# Designing a minibinder for TsaE

The target is TsaE, a tRNA threonylcarbamoyladenosine biosynthesis protein from a Planctomycetota bacterium. Its binding site is the edge of a beta strand with neighboring loops and helices, met here by an 83-residue minibinder.

Target sequence: MKRLHLHLPSEQATCDLARAMAPRFLADDWLLLEGVMGAGKTTFTRALVAALDGQADAVSSPSYALMNVYEARLPVWHVDAWRMQGDEDFAALGLEDMAQGGLVVVEWPSRIPALDSMRAWHLQIQSQGGDERLATLSVPRLADRNAVYADLDVCGTAIIQREDALGE

Starting binder: MDVLEMPYVLAMKVSKGKNRYKVLLYVRSPKPGISLQAIMLDPVFAESEEDTREKVKKVIKEVAKEFGLKESDIKIIDIRKVN

In silico complex, binder last:
Amino acid sequence: MKRLHLHLPSEQATCDLARAMAPRFLADDWLLLEGVMGAGKTTFTRALVAALDGQADAVSSPSYALMNVYEARLPVWHVDAWRMQGDEDFAALGLEDMAQGGLVVVEWPSRIPALDSMRAWHLQIQSQGGDERLATLSVPRLADRNAVYADLDVCGTAIIQREDALGE
Amino acid sequence: MDVLEMPYVLAMKVSKGKNRYKVLLYVRSPKPGISLQAIMLDPVFAESEEDTREKVKKVIKEVAKEFGLKESDIKIIDIRKVN
Repeated sequence: MKRLHLHLPSEQATCDLARAMAPRFLADDWLLLEGVMGAGKTTFTRALVAALDGQADAVSSPSYALMNVYEARLPVWHVDAWRMQGDEDFAALGLEDMAQGGLVVVEWPSRIPALDSMRAWHLQIQSQGGDERLATLSVPRLADRNAVYADLDVCGTAIIQREDALGE
Repeated sequence: MDVLEMPYVLAMKVSKGKNRYKVLLYVRSPKPGISLQAIMLDPVFAESEEDTREKVKKVIKEVAKEFGLKESDIKIIDIRKVN
């Protein structure tokens, strides 16, 4: 599966990426959001919730909460797997039944081996110093890739896309 | 007290016993913008699963009163004995 490689020169660019992706999520989609602490995962999620007409200021990195569900046009089931000890803790959430009709966003998905083979949106954000980030985006459907690509063009942002010449 | 602090307060109120449990709670949040939270209490020490449930229900009653919630806003979803 081919990926989009994106240069995010500022915090605003991270927010703009969330805004470009938001219209393309469908009910029952999953987003696996990878990156170290401080990489911009919460900034991205806050902008995503806002783009879905939710309350951005409700989004936080909770100390003991495993999951917050944000009210939005597409409800966002925001799971932080950092403190989870494997698949058993994750399965206890019952998301297959509970999250129907919403978008599931999982931070630290590598803590949950069962997610390694999931067909999902994958976004990895890597710090490049300061507010600069490199993002790698994988999409579950080819139509989603084309749609996000088009949304990024319309946003008129400083986001720099890289495409391979080999028919991506 | 802010409802976002409730998960910390719940974790601090765990009790004693010979067995260790993990307890998953769902909390219906009164905070605008959040409909639900999931909280894992780990560890909870108790004598059995039923003892765990009873201890956690008592803590739920106390914390719900402190945060202005109904007891029914906090539900036990899973209790699991751990090593």

All structures and outcomes here come from computation, not from measurement.

At the start, the binder's second strand forms backbone hydrogen bonds with target Leu66, Met67 and Val69. Its first helix rests on target Tyr64, and its first strand faces target Ala92, Leu93 and Met98. Each variant is built on and compared with the reference, the best design so far.

## Y8F+A38L

Binder Tyr8, in the first helix, rests against target Tyr64. Binder Ala38, in the second strand, pairs with the backbone of target Leu66 and Met67. What is the predicted effect of Y8F+A38L on binding?

Negative, and strongly so. Phe8 has no lasting target contact. Leu38 keeps the pairing and reaches target Leu93, which binder Leu24 no longer touches. The missing hydroxyl, crowding by leucine, or both may be responsible.

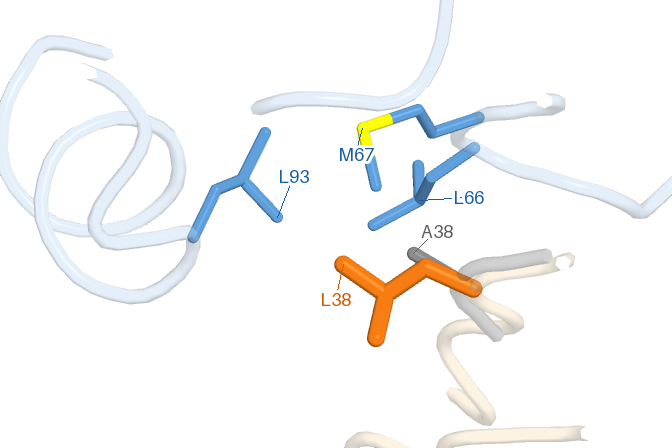
A38L beside target Leu66, Met67 and Leu93, with the old side chain gray, the new one orange and target residues blue. Here and below, any dashes link polar atoms that lie close in one sampled model; only those that persist from model to model count as bonds in the text.

## K22R+I34D

In the binder's first strand, Lys22 hydrogen-bonds to target Gln85 and forms a salt bridge with Asp89. The binder's loop residue Ile34 lies against target Ala58 and Tyr70. Is modelled binding lower or higher after K22R+I34D?

Much lower. Arg22 preserves both polar interactions, while Asp34 loses target Ala58. Placing a charge against a nonpolar surface is the likelier cause, although neither mutation is tested alone.

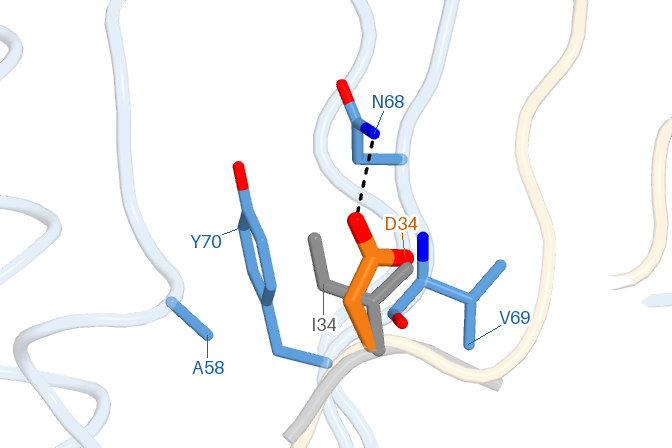
I34D with target Ala58, Asn68, Val69 and Tyr70.

## A11P+A38R

Binder Ala11 touches target Tyr64 from the first helix, and binder Ala38 sits against target Met67. Suppose A11P+A38R were present. Would the design be predicted to bind more poorly?

Yes, far more poorly. The binder cannot be placed reliably on the target, so there are no contacts to interpret. Proline may disrupt the helix, and the long, charged arginine may not fit where alanine does.

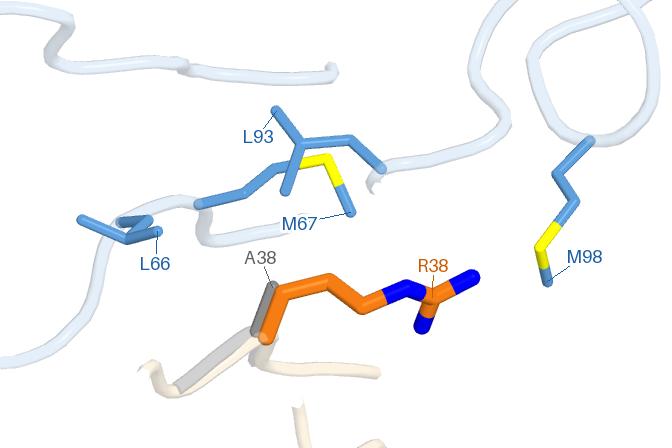
A38R with target Leu66, Met67, Leu93 and Met98.

## M12Q

Binder Met12 lies in the first helix and makes no consistent contact with the target. What is your verdict on M12Q: tighter, looser or the same predicted binding?

Tighter, and this variant becomes the reference. Gln12 makes no consistent contact either, but binder Leu4 now meets target Ala65, and binder Glu5 and Ile39 meet target Tyr64. The benefit appears indirect, perhaps through a shift in how the helix settles.

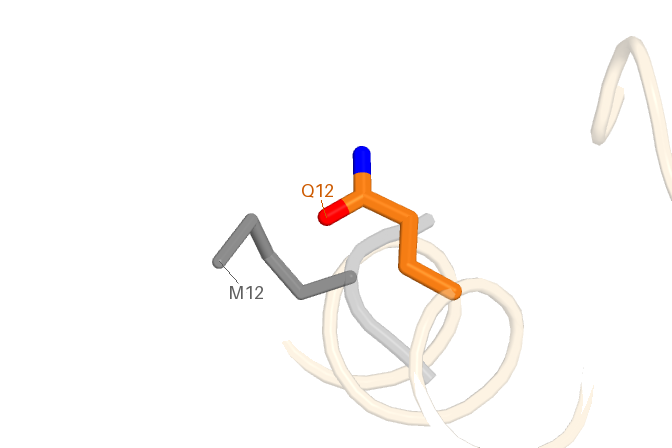
M12Q, with the old binder overlaid on the new pose and no target residue near enough to draw.

## Y26F

Binder Tyr26, in the first strand, nestles among target Met67, Leu93 and Met98 and hydrogen-bonds to the Leu93 backbone. Can you tell whether Y26F gives the target a stronger predicted partner than the reference?

It gives an equivalent one, so Tyr26 stays. Phe26 keeps all three nonpolar contacts without the hydrogen bond, while binder Ile34 loses touch with target Asn68. The ring seems to matter more than its hydroxyl.

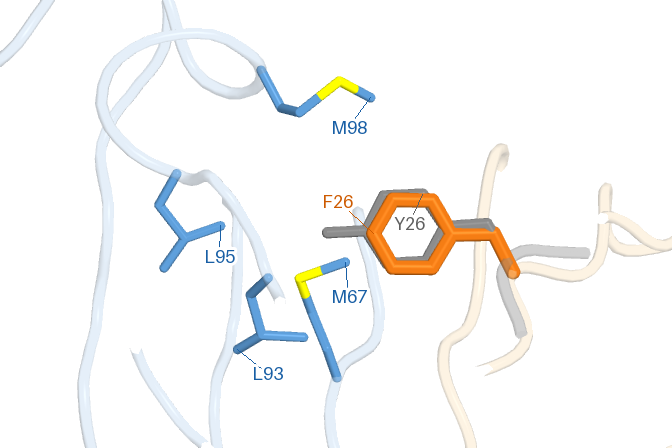
Y26F among target Met67, Leu93, Leu95 and Met98.

## L4R+E5R

Early in the binder's first helix, Leu4 touches target Ala65, while binder Glu5 leans on and hydrogen-bonds to target Tyr64. How is L4R+E5R expected to affect binding?

Negatively. Arg4 only grazes target Ser60 and Tyr64, and Arg5 finds no stable partner. Target Tyr64 gains binder Pro7 as a neighbor but loses binder Ile39. Two adjacent positive charges, one replacing a hydrophobic contact, may unsettle the helix's fit.

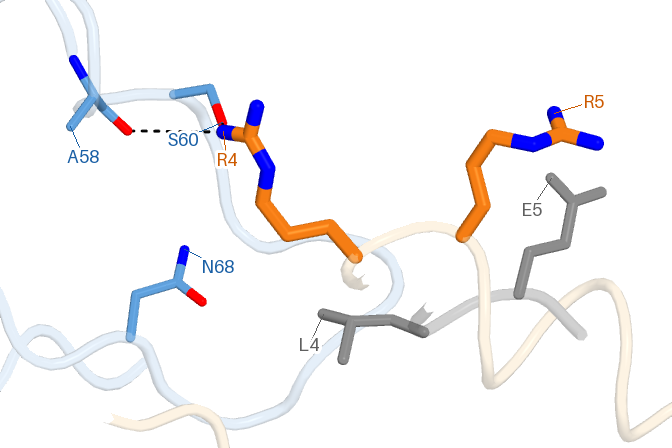
L4R+E5R near target Ala58, Ser60 and Asn68, with the old binder overlaid on the new pose.

## P7L+F45Y

In the reference, neither binder Pro7, in the first helix, nor binder Phe45, in the third strand, holds a contact with the target. Does P7L+F45Y leave computed binding lower or higher?

Higher, and both mutations join M12Q in the reference. Neither new side chain engages the target steadily, but binder Leu4 adds a contact with target Tyr64. Replacing proline may make the helix more regular, though its contribution cannot be separated from that of F45Y.

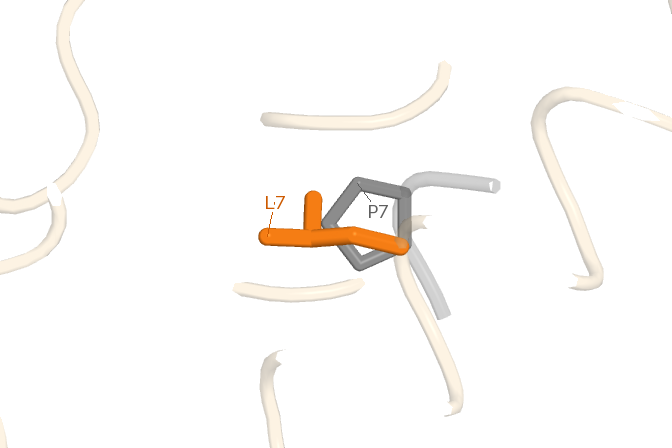
P7L, with no target residue close enough to show.

## L24F

Binder Leu24, in the first strand, lies against target Ala92 and Leu93. With L24F present, would the design become a poorer binder in the model?

No, about as good as before, and Leu24 is retained. Phe24 touches target Leu66, Asp89 and Ala92 but gives up Leu93. Binder Lys22, Met40 and Ile77 gain packing against target Asp89, Arg83 and Leu93, respectively. The interface apparently rearranges around the ring without net benefit.

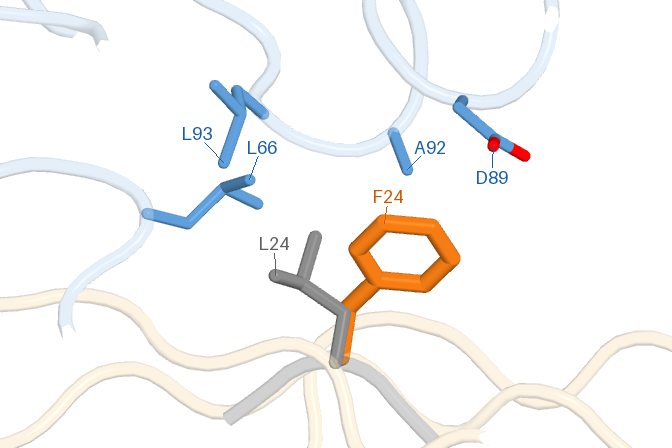
L24F with target Leu66, Asp89, Ala92 and Leu93.

## S35E

Binder Ser35, in the second strand, pairs with the backbone of target Val69 and touches Glu71. Would you call predicted binding with S35E tighter, looser or the same?

The same, so the reference stands. Glu35 keeps the backbone bond and lies against target Val69 and Glu71. The neighboring negative charges carry no evident cost, perhaps because this position works mainly through its backbone.

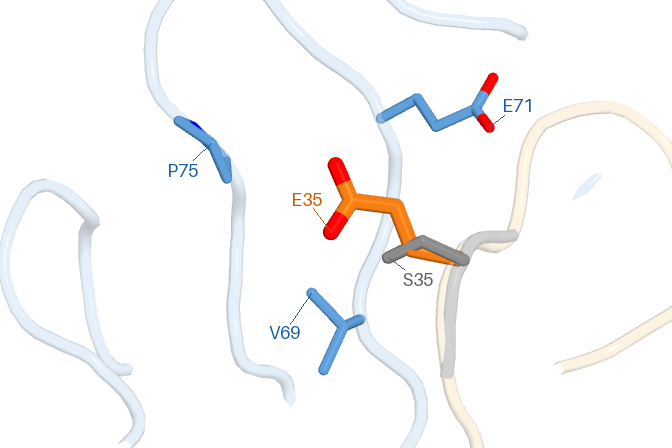
S35E beside target Val69, Glu71 and Pro75.

## K22I+Q37H

Binder Lys22 makes polar links to target Gln85 and Asp89, and binder Gln37, in the second strand, hydrogen-bonds to target Asn68. Is K22I+Q37H expected to give the target a stronger partner?

No, an equivalent one, and neither mutation is kept. Ile22 loses both links, while His37 preserves the bond to target Asn68. Unless the two effects cancel, the lysine's salt bridge is dispensable and histidine is a fair substitute for glutamine.

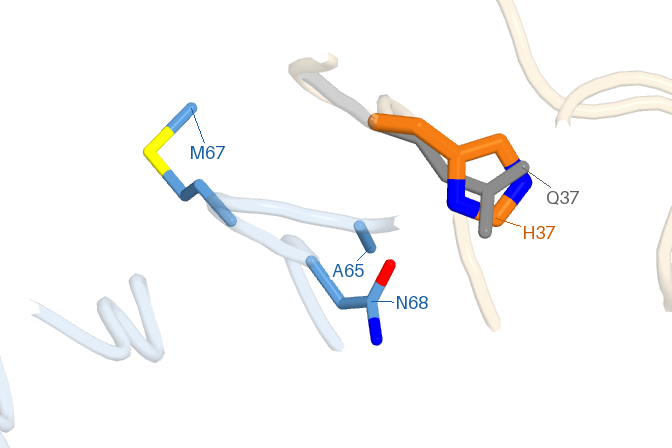
Q37H with target Ala65, Met67 and Asn68.

## S35K+I77F

Binder Ser35 lies along target Val69 and Glu71, while binder Ile77, in the fourth strand, just brushes target Ala92. Which word describes the computed effect of S35K+I77F on binding?

Neutral, leaving the reference unchanged. Lys35 keeps the backbone bond and rests on target Val69, forming no salt bridge with Glu71. Phe77 reaches target Met98. Binder position 35 thus seems to accept either charge.

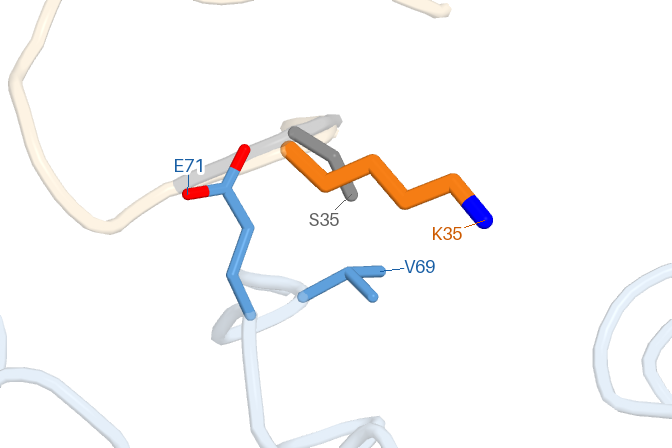
S35K beside target Val69 and Glu71.

## I34Y

From its loop, binder Ile34 contacts target Ala58, Asn68 and Tyr70. Is predicted binding lower or higher after I34Y?

Lower. Tyr34 keeps all three contacts and even adds a hydrogen bond to the backbone of target Ala58, so the contacts do not explain the loss. Taken with the aspartate variant, this suggests that the spot suits a compact, nonpolar side chain.

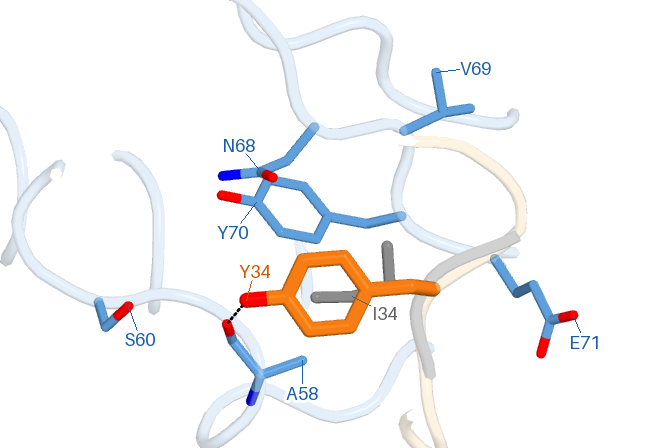
I34Y with target Ala58, Ser60, Asn68, Val69, Tyr70 and Glu71.

## E5M+Q37L

Binder Glu5 rests on target Tyr64, and binder Gln37 hydrogen-bonds to target Asn68. Suppose the design carried E5M+Q37L. Would you expect a poorer binder?

Yes, the prediction is poorer. Met5 still touches target Tyr64, and Leu37 touches target Asn68, but its side chain cannot form a hydrogen bond. Depriving that amide of a polar partner is a plausible cause, though E5M may contribute.

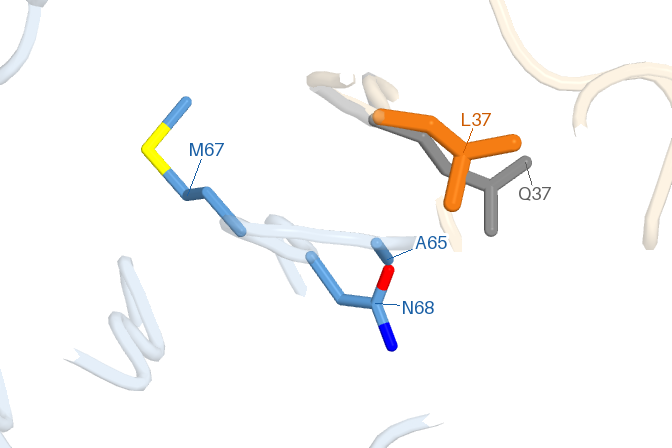
Q37L with target Ala65, Met67 and Asn68.

## L4F+Q37L

Binder Leu4 spans target Tyr64 and Ala65, and binder Gln37 again starts out bonded to target Asn68. What is the verdict on L4F+Q37L: tighter, looser or unchanged binding in the model?

Far looser. Leu37 again lacks the hydrogen bond. Phe4 retains only target Tyr64, from which binder Glu5 and Tyr8 both withdraw. The bulkier ring may displace the helix, compounding a loss on the strand.

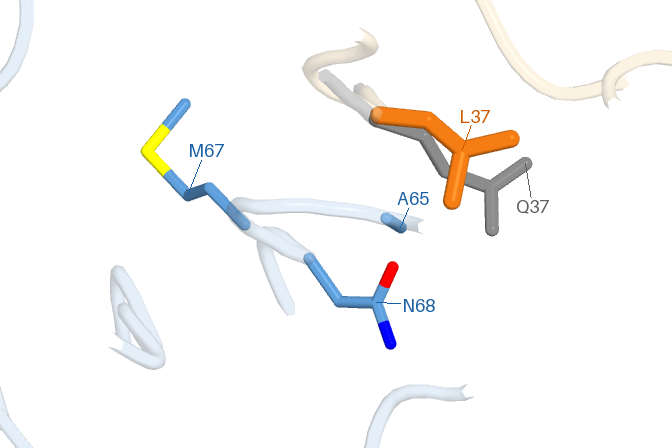
Q37L, from the L4F+Q37L variant, beside target Ala65, Met67 and Asn68.

## G33R+Q37V

The binder's loop residue Gly33 shares a backbone hydrogen bond with target Glu71, and binder Gln37 partners target Asn68. Does G33R+Q37V offer the target a stronger predicted partner than the reference?

No, a much weaker one. Arg33 keeps the backbone bond, touches target Gln55 and Ala58, and forms a salt bridge with Asp57. Val37 merely skims target Ala65, Met67 and Asn68. Losing the hydrogen bond to Asn68, or glycine's backbone freedom, may outweigh the new contacts.

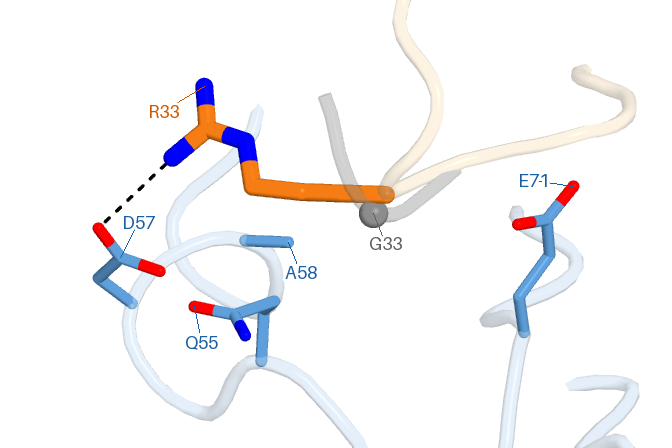
G33R with target Gln55, Asp57, Ala58 and Glu71.

## E5F

Binder Glu5 meets target Tyr64 from the first helix. What is the predicted effect of E5F on binding?

Neutral, so Glu5 remains. Phe5 lies against the same tyrosine, suggesting that the contact needs no negative charge. That tolerance also points toward Q37L as the likelier problem in E5M+Q37L.

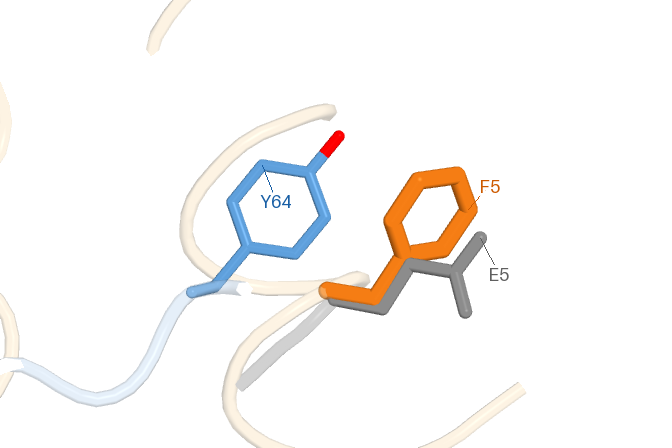
E5F against target Tyr64.

## The final design and what TsaE wants

The best design carries P7L+M12Q+F45Y. It is predicted to bind far better than the start, and its interface is modelled with confidence.

Final binder: MDVLEMLYVLAQKVSKGKNRYKVLLYVRSPKPGISLQAIMLDPVYAESEEDTREKVKKVIKEVAKEFGLKESDIKIIDIRKVN

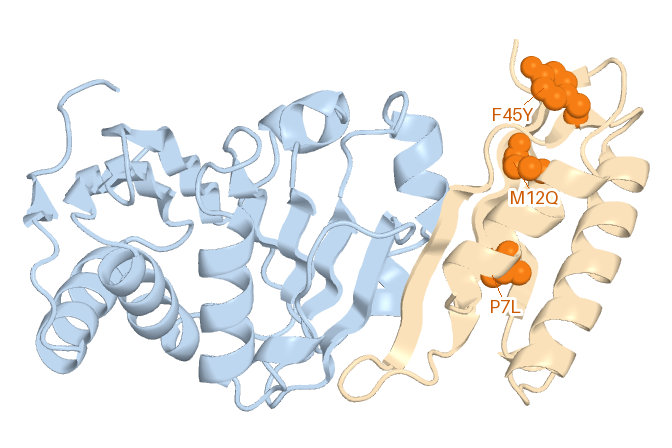
The final complex, with the target pale blue, the binder pale orange and the side chains changed by P7L+M12Q+F45Y as orange spheres.

The predictions favor a binder whose residues 33 to 38 pair their backbone with the target between Leu66 and Glu71. Along this binder stretch, they favor a compact hydrophobe at 34 and a hydrogen-bonding side chain at 37, glutamine or histidine, for target Asn68. Position 35 is permissive. Small residues look safest at 33 and 38, although the evidence there, as at 37, comes from paired mutations.

The target patch of Met67, Ala92, Leu93 and Met98 suits an aromatic ring at binder position 26 and leucine or phenylalanine at 24. Binder Arg80 forms salt bridges with target Glu88 and Asp89 but is never varied, while binder Lys22 appears replaceable.

Around target Tyr64, the predictions favor keeping binder Leu4 and Tyr8, with glutamate or phenylalanine at 5. They also favor Gln12 and the combination of Leu7 and Tyr45 in the binder, none of which steadily touches the target. They argue against adding proline or paired arginines to the first helix, aspartate or tyrosine at 34, nonpolar side chains at 37, and extra bulk at 4 or 38.